Substitutions in a minibinder against ribosomal protein bL17

The starting design is a 70-residue minibinder that lays two helices against a largely helical face of bL17, a protein of the large ribosomal subunit from the Terrabacteria group. All structures and binding effects described here are computed, not measured, and may be mistaken.

Target sequence: MLGAVTRKLNRDTGERKALFRDLVGALILNGRVETTVARAKETKKIADRLVDLALRGDLHARRQVRRLLTDDRVVRRLFAEVAPKFQKGRGGYTRIVRTRARRGDAAEMAIIELLA

Starting binder sequence: MPKEDAEEILSLLKAIKNAANKIEERVKLLKKGGPSKEDEKKYKDQIVTFTRGIIITAEFIIEIVEKNMQ

Folding the sequences together gives this model.
Amino acid sequence: MLGAVTRKLNRDTGERKALFRDLVGALILNGRVETTVARAKETKKIADRLVDLALRGDLHARRQVRRLLTDDRVVRRLFAEVAPKFQKGRGGYTRIVRTRARRGDAAEMAIIELLA
Amino acid sequence: MPKEDAEEILSLLKAIKNAANKIEERVKLLKKGGPSKEDEKKYKDQIVTFTRGIIITAEFIIEIVEKNMQ
């Protein structure tokens, strides 16, 4: 019983990490992505940190970004096209806009988007 | 070279041009005189950021070209 439940939860944890890598990648490539409010909040934390790292632009920052983002084109777009639109140290390079507020079992949806 | 790589190199070159234009704009603002001390520092910090962006973008282009030469 507990072993089977634990195994499922470990799989879901790995799928969760892949989900956020994909969400952040889509945000960088497309400038926006729709998801739940809870996922958008986590995506914002990750994306804001990645932009901060890209604004440093040194080798250490590149290595840190590549630990999170595995697609080279996403990394290149972050450094070359996305980060230069922002000012260093500003923070808050993304915004979350709720698209619907609903009570019940349905999760609230939101759009997360790059501010530039 | 694959078309996708050529398209990415073109995009990266355009990013370099855009950053260079932004640098030139800030230099012109600094040369005019008149910015506040706070704005002067901001423009200088932006120039540094854009310069670093050009360097790393050029490195990305070099990597793509070198990969395609092997």

On the binder's first helix, E8 forms a salt bridge with target R76, S11 hydrogen-bonds to E81, and A15 rests on A80. On its second helix, I56 and F60 lie against target R62 and F79, F60 and I64 meet R76, and T57 touches A80. Binder E59 and E63 both pair with target R62. Each round modifies the current lead, the best design so far, and is compared with it.

Round 1 combines A19->M + E24->L + P35->L, at two first-helix positions and a loop position that have no steady target contact. Binding is predicted to get much better, and this variant becomes the current lead. M19 now reaches target P84, while L24 and L35 stay off the interface. Methionine against a proline ring plausibly extends the nonpolar contact, but the substitutions cannot be credited separately.

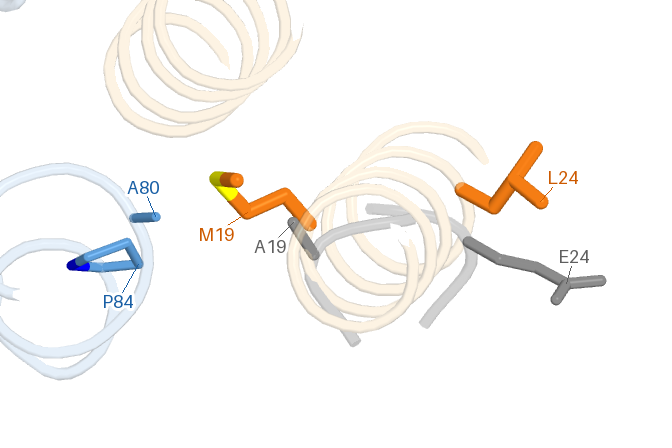
A19->M and E24->L with target A80 and P84, showing old side chains in gray, new ones in orange and target residues in blue. Dashes in these pictures mark polar contacts in a single prediction; the text follows the consensus of the predictions, so the two can differ.

Round 2 makes L12->H + E63->Q. Binder L12 grazes target R76 and A80, and E63 pairs with R62. Against the target, this form is predicted to perform far worse than the current lead. No reliable bound arrangement emerges. A polar ring replaces a leucine and a charge is removed, and this round cannot separate the effects.

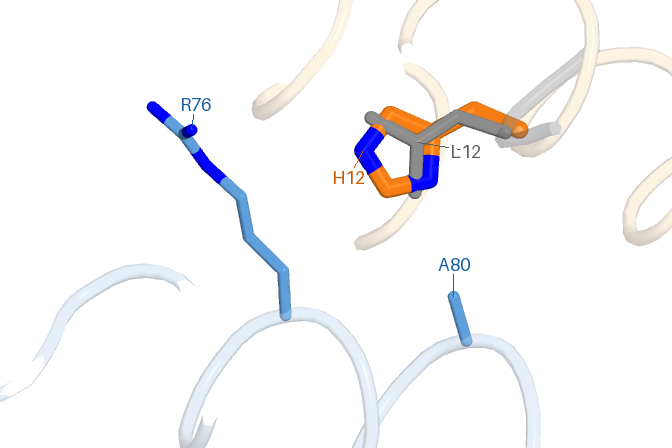
L12->H with target R76 and A80.

Round 3 makes I64->K, where the binder's isoleucine leans on target R76. In this variant, modelled recognition of the target is much poorer, and the binder cannot be placed with confidence. Lysine probably fares badly because it trades a compact nonpolar contact for a positive charge beside an arginine.

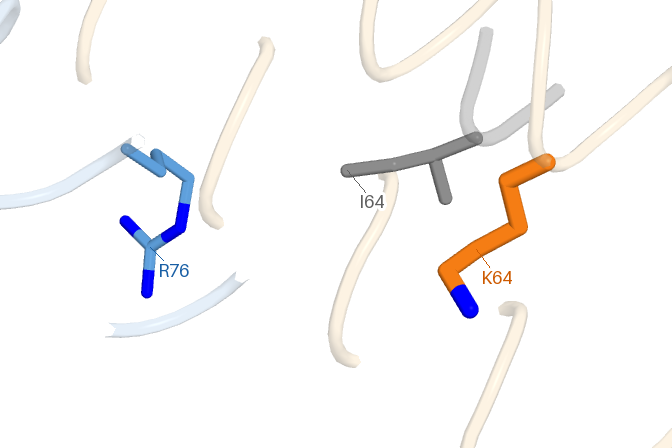
I64->K with target R76.

Round 4 makes L10->I, at a first-helix position with no steady target contact. With this substitution, the design is predicted to be a better binder, and it becomes the current lead. I10 makes no lasting contact either, so the interface does not explain the gain.

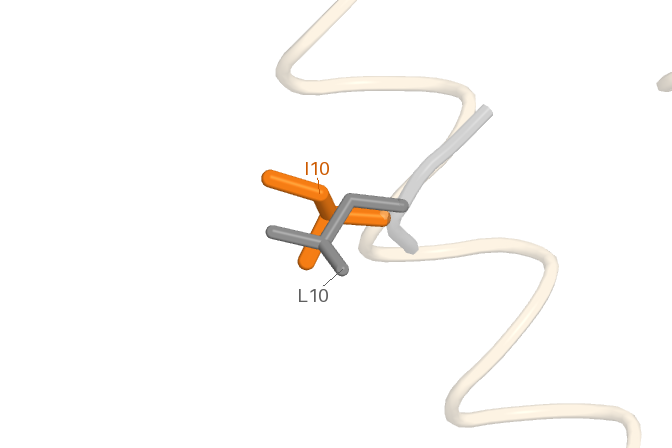
L10->I, with no target residue close enough to be drawn.

Round 5 evaluates S11->R, replacing the serine that hydrogen-bonds to target E81. The result is a tighter predicted binder, and the substitution is kept. R11 forms a salt bridge with E81 and lies along both E81 and R77, while binder E8 gains a salt bridge with R77. These interactions apparently outweigh the repulsion expected from nearby target R73 and R77.

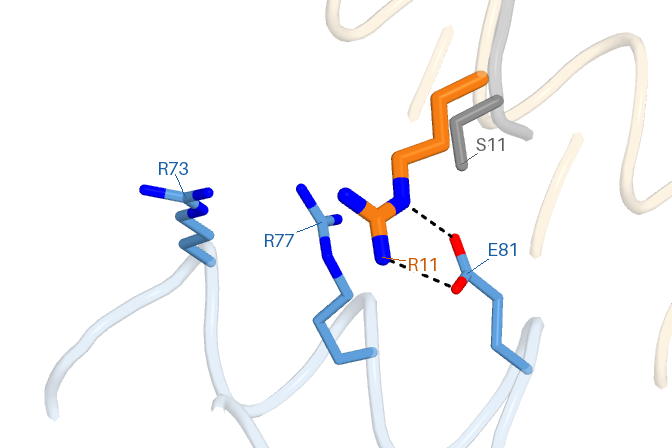
S11->R with target R73, R77 and E81.

Round 6 combines E8->K + R11->V + R52->K. Binder E8 pairs with target R76 and R77, R11 pairs with E81, and R52 hydrogen-bonds to the backbone of R56. Here, predicted binding gets much worse, and no dependable complex is obtained. Reversing the charge at position 8 and losing the pairing at position 11 are plausible causes, though neither is isolated.

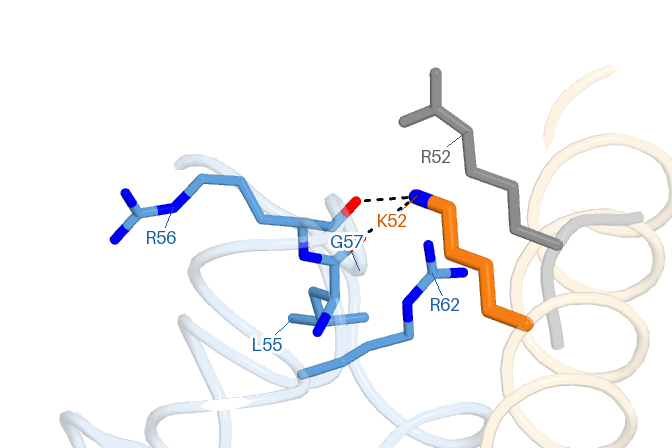
R52->K with target L55, R56, G57 and R62.

Round 7 makes F50->L, where the binder's aromatic ring sits against target P84. The leucine form is predicted to perform on a par with the current lead, and F50 stays. L50 only brushes P84, which suggests that close contact from this position adds little.

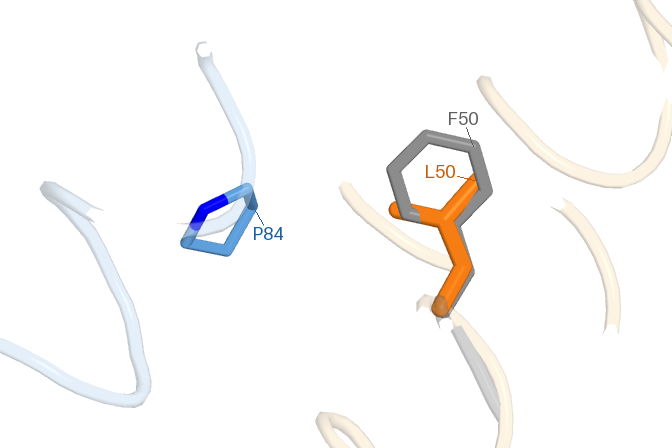
F50->L with target P84.

Round 8 makes Q46->E, altering a second-helix glutamine that hydrogen-bonds to Q87 in a target loop. Modelled recognition is essentially unchanged, and Q46 stays. E46 still touches Q87 without the hydrogen bond, so that bond seems dispensable.

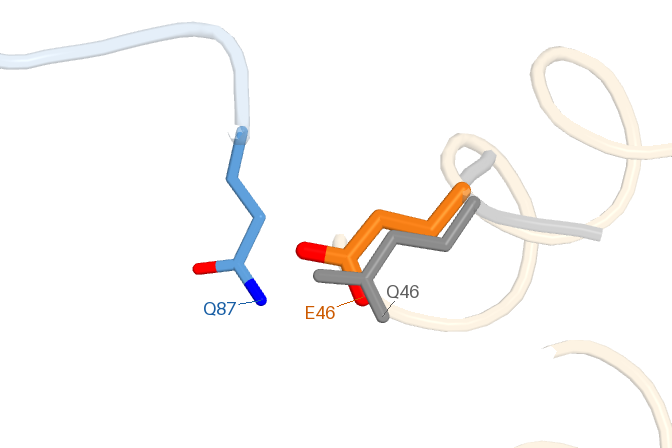
Q46->E with target Q87.

Round 9 combines E8->G + F50->I + F60->L. Binder E8 pairs with target R76 and R77, F50 touches P84, and F60 nestles among R62, V75, R76 and F79. The variant is expected to be a far poorer binder, and its position on the target is uncertain. Glycine removes an acid and tends to destabilize helices, while leucine may underfill the space the F60 ring occupies. Any of the substitutions could contribute.

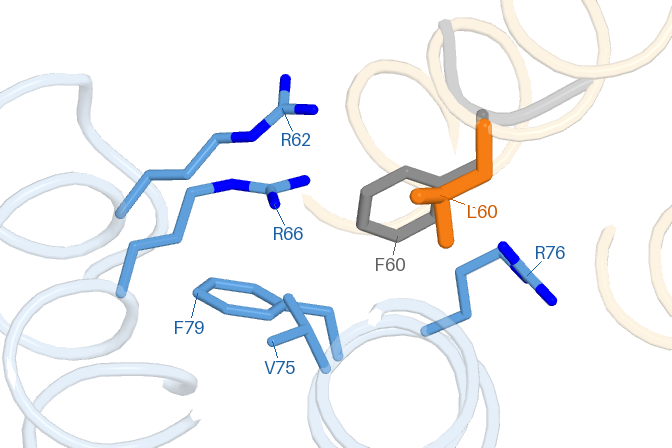
F60->L with target R62, R66, V75, R76 and F79, the variant overlaid on the earlier design's pose.

Round 10 evaluates E8->N + F60->M + E63->D, altering the binder's acid at target R76 and R77, its ring beside F79, and an acid paired with R62. The result is a much looser predicted binder, without a trustworthy pose. As in round 9, the charge at position 8 and the ring at position 60 are lost together, suggesting that at least one matters. The shorter acid at position 63 may also play a part.

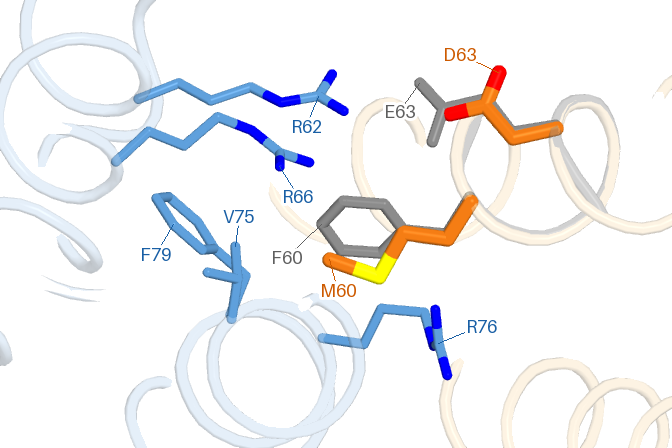
F60->M and E63->D with target R62, R66, V75, R76 and F79, the variant overlaid on the earlier design's pose.

Round 11 makes E63->M alone, at the glutamate paired with target R62. Predicted binding gets much worse, and no convincing placement is found. A nonpolar side chain may be poorly suited to this charged surroundings, although there are no modelled contacts to confirm it.

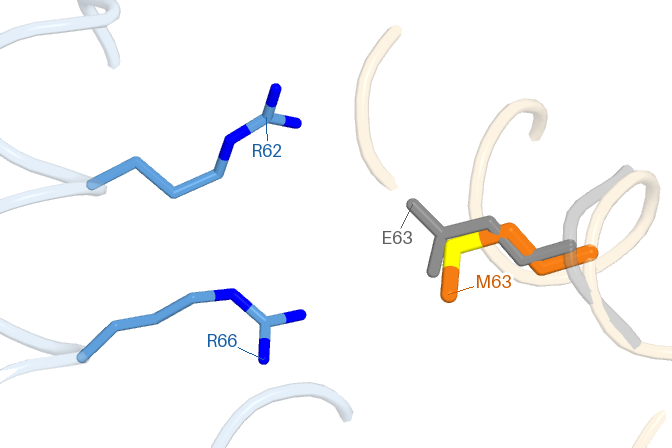
E63->M with target R62 and R66.

Round 12 combines R52->K + G53->L on the second helix. Binder R52 hydrogen-bonds to the backbone of target R56, and G53 has no steady contact. This form is predicted to perform better and becomes the current lead. L53 fills space against target F79, A83 and P84, K52 lies against G57, and binder E63 gains a salt bridge with R66. Leucine suits this nonpolar patch and favors a helix more than glycine does, making it the likelier contributor, but it is not tested alone.

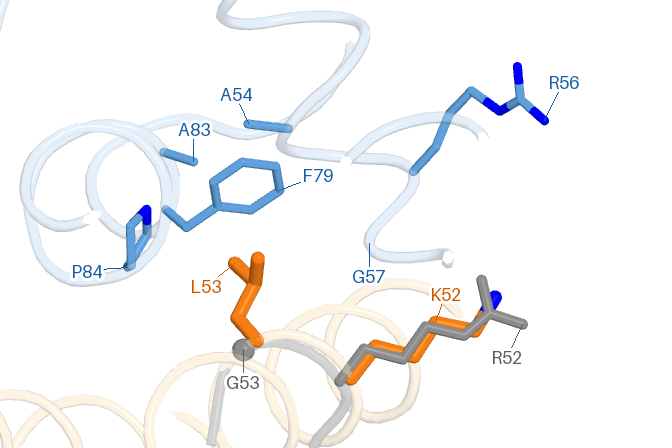
G53->L and R52->K with target A54, R56, G57, F79, A83 and P84.

Round 13 combines M19->Y + K52->H, where binder M19 rests on target P84 and K52 on G57. Modelled recognition is much poorer. Y19 keeps the P84 contact and hydrogen-bonds to the backbone of F79, while H52 and now L53 touch G57. However, binder R11 no longer lies along target R77, and Q46 and F50 lose contact with Q87 and P84, respectively. The new rings may shift the binder enough to cost more than the hydrogen bond provides.

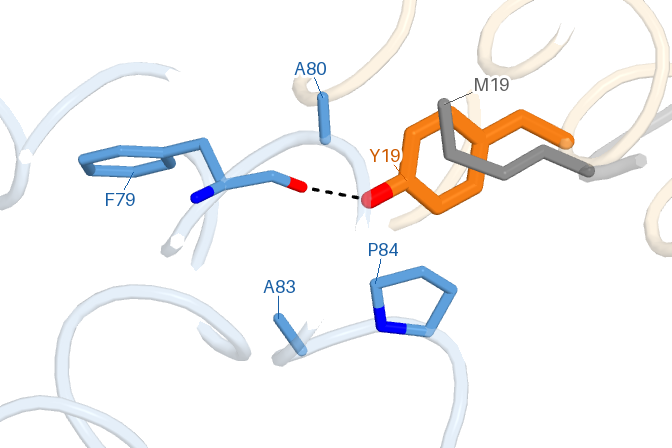
M19->Y with target F79, A80, A83 and P84.

Round 14 makes E63->Q, at a glutamate that now pairs with both target R62 and R66. The design is predicted to be on a par with the current lead, and E63 stays. Q63 makes only glancing contact with R62, so the salt bridges appear dispensable in this background. That points toward L12->H as the problem in round 2, although the lead has changed since then.

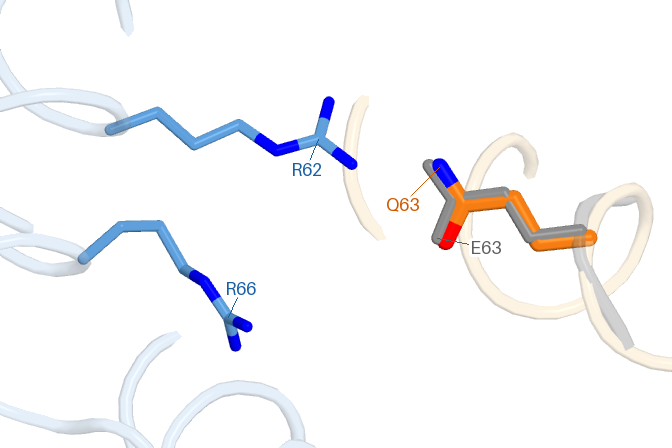
E63->Q with target R62 and R66.

Round 15 evaluates L12->R, where the binder's leucine now lies against target R76. The result is a far looser predicted binder, with no well-defined complex. Taken with the histidine variant, this suggests that position 12 needs a nonpolar side chain, and arginine may additionally be repelled by R76.

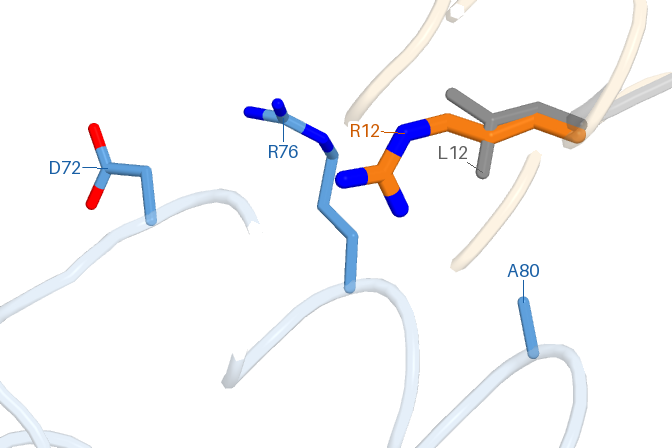
L12->R with target D72, R76 and A80, the variant overlaid on the earlier design's pose.

Round 16 makes E63->S, shortening the side chain that pairs with target R62 and R66. Predicted binding stays about where it was, and E63 is retained. S63 has no steady target contact, again implying that the charge is optional here. The poor result with methionine may therefore reflect its nonpolar character or the earlier background, which lacked K52 and L53.

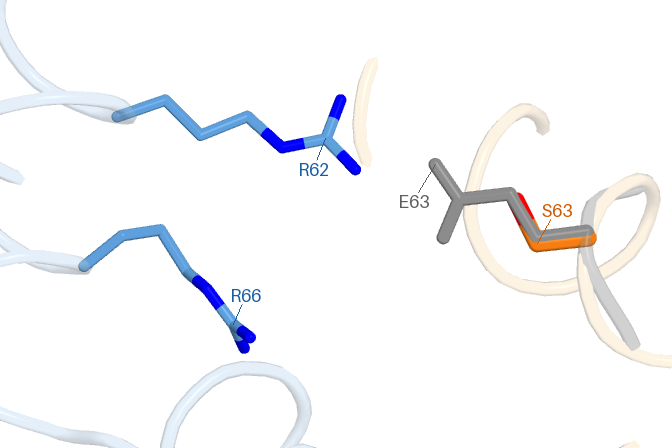
E63->S with target R62 and R66.

The best design overall is the one from round 12, carrying L10->I + S11->R + A19->M + E24->L + P35->L + R52->K + G53->L. It has a confidently modelled interface and is predicted to bind far better than the starting design.

Final binder sequence: MPKEDAEEIIRLLKAIKNMANKILERVKLLKKGGLSKEDEKKYKDQIVTFTKLIIITAEFIIEIVEKNMQ

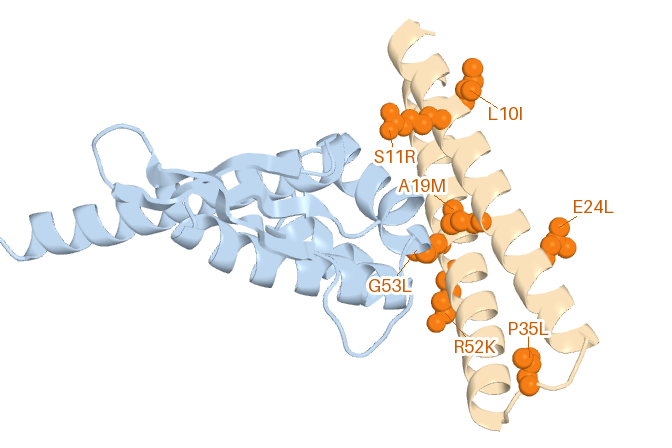
The final complex, with the target in pale blue, the binder in pale orange and side chains that differ from the start as orange spheres.

For this target, the predictions favor nonpolar coverage of the patch formed by F79, A80, A83 and P84, with matched charges around it. Binder M19 and L53 extend that coverage alongside A15, I56, T57 and F60, though each arrived with other substitutions. Binder L12 and I64 are best kept nonpolar against target R76. The favored designs also have an arginine at position 11 for target E81, an acid at position 8 for R76 and R77, and an aromatic ring at position 60; the last two were only ever changed in combinations.

The predictions are more tolerant elsewhere in the binder, accepting leucine at position 50, glutamate at 46 and, in the final background, glutamine or serine at 63. They disfavor positive charges beside target R76, methionine at binder position 63 in the background tested, and the combination of tyrosine at 19 with histidine at 52.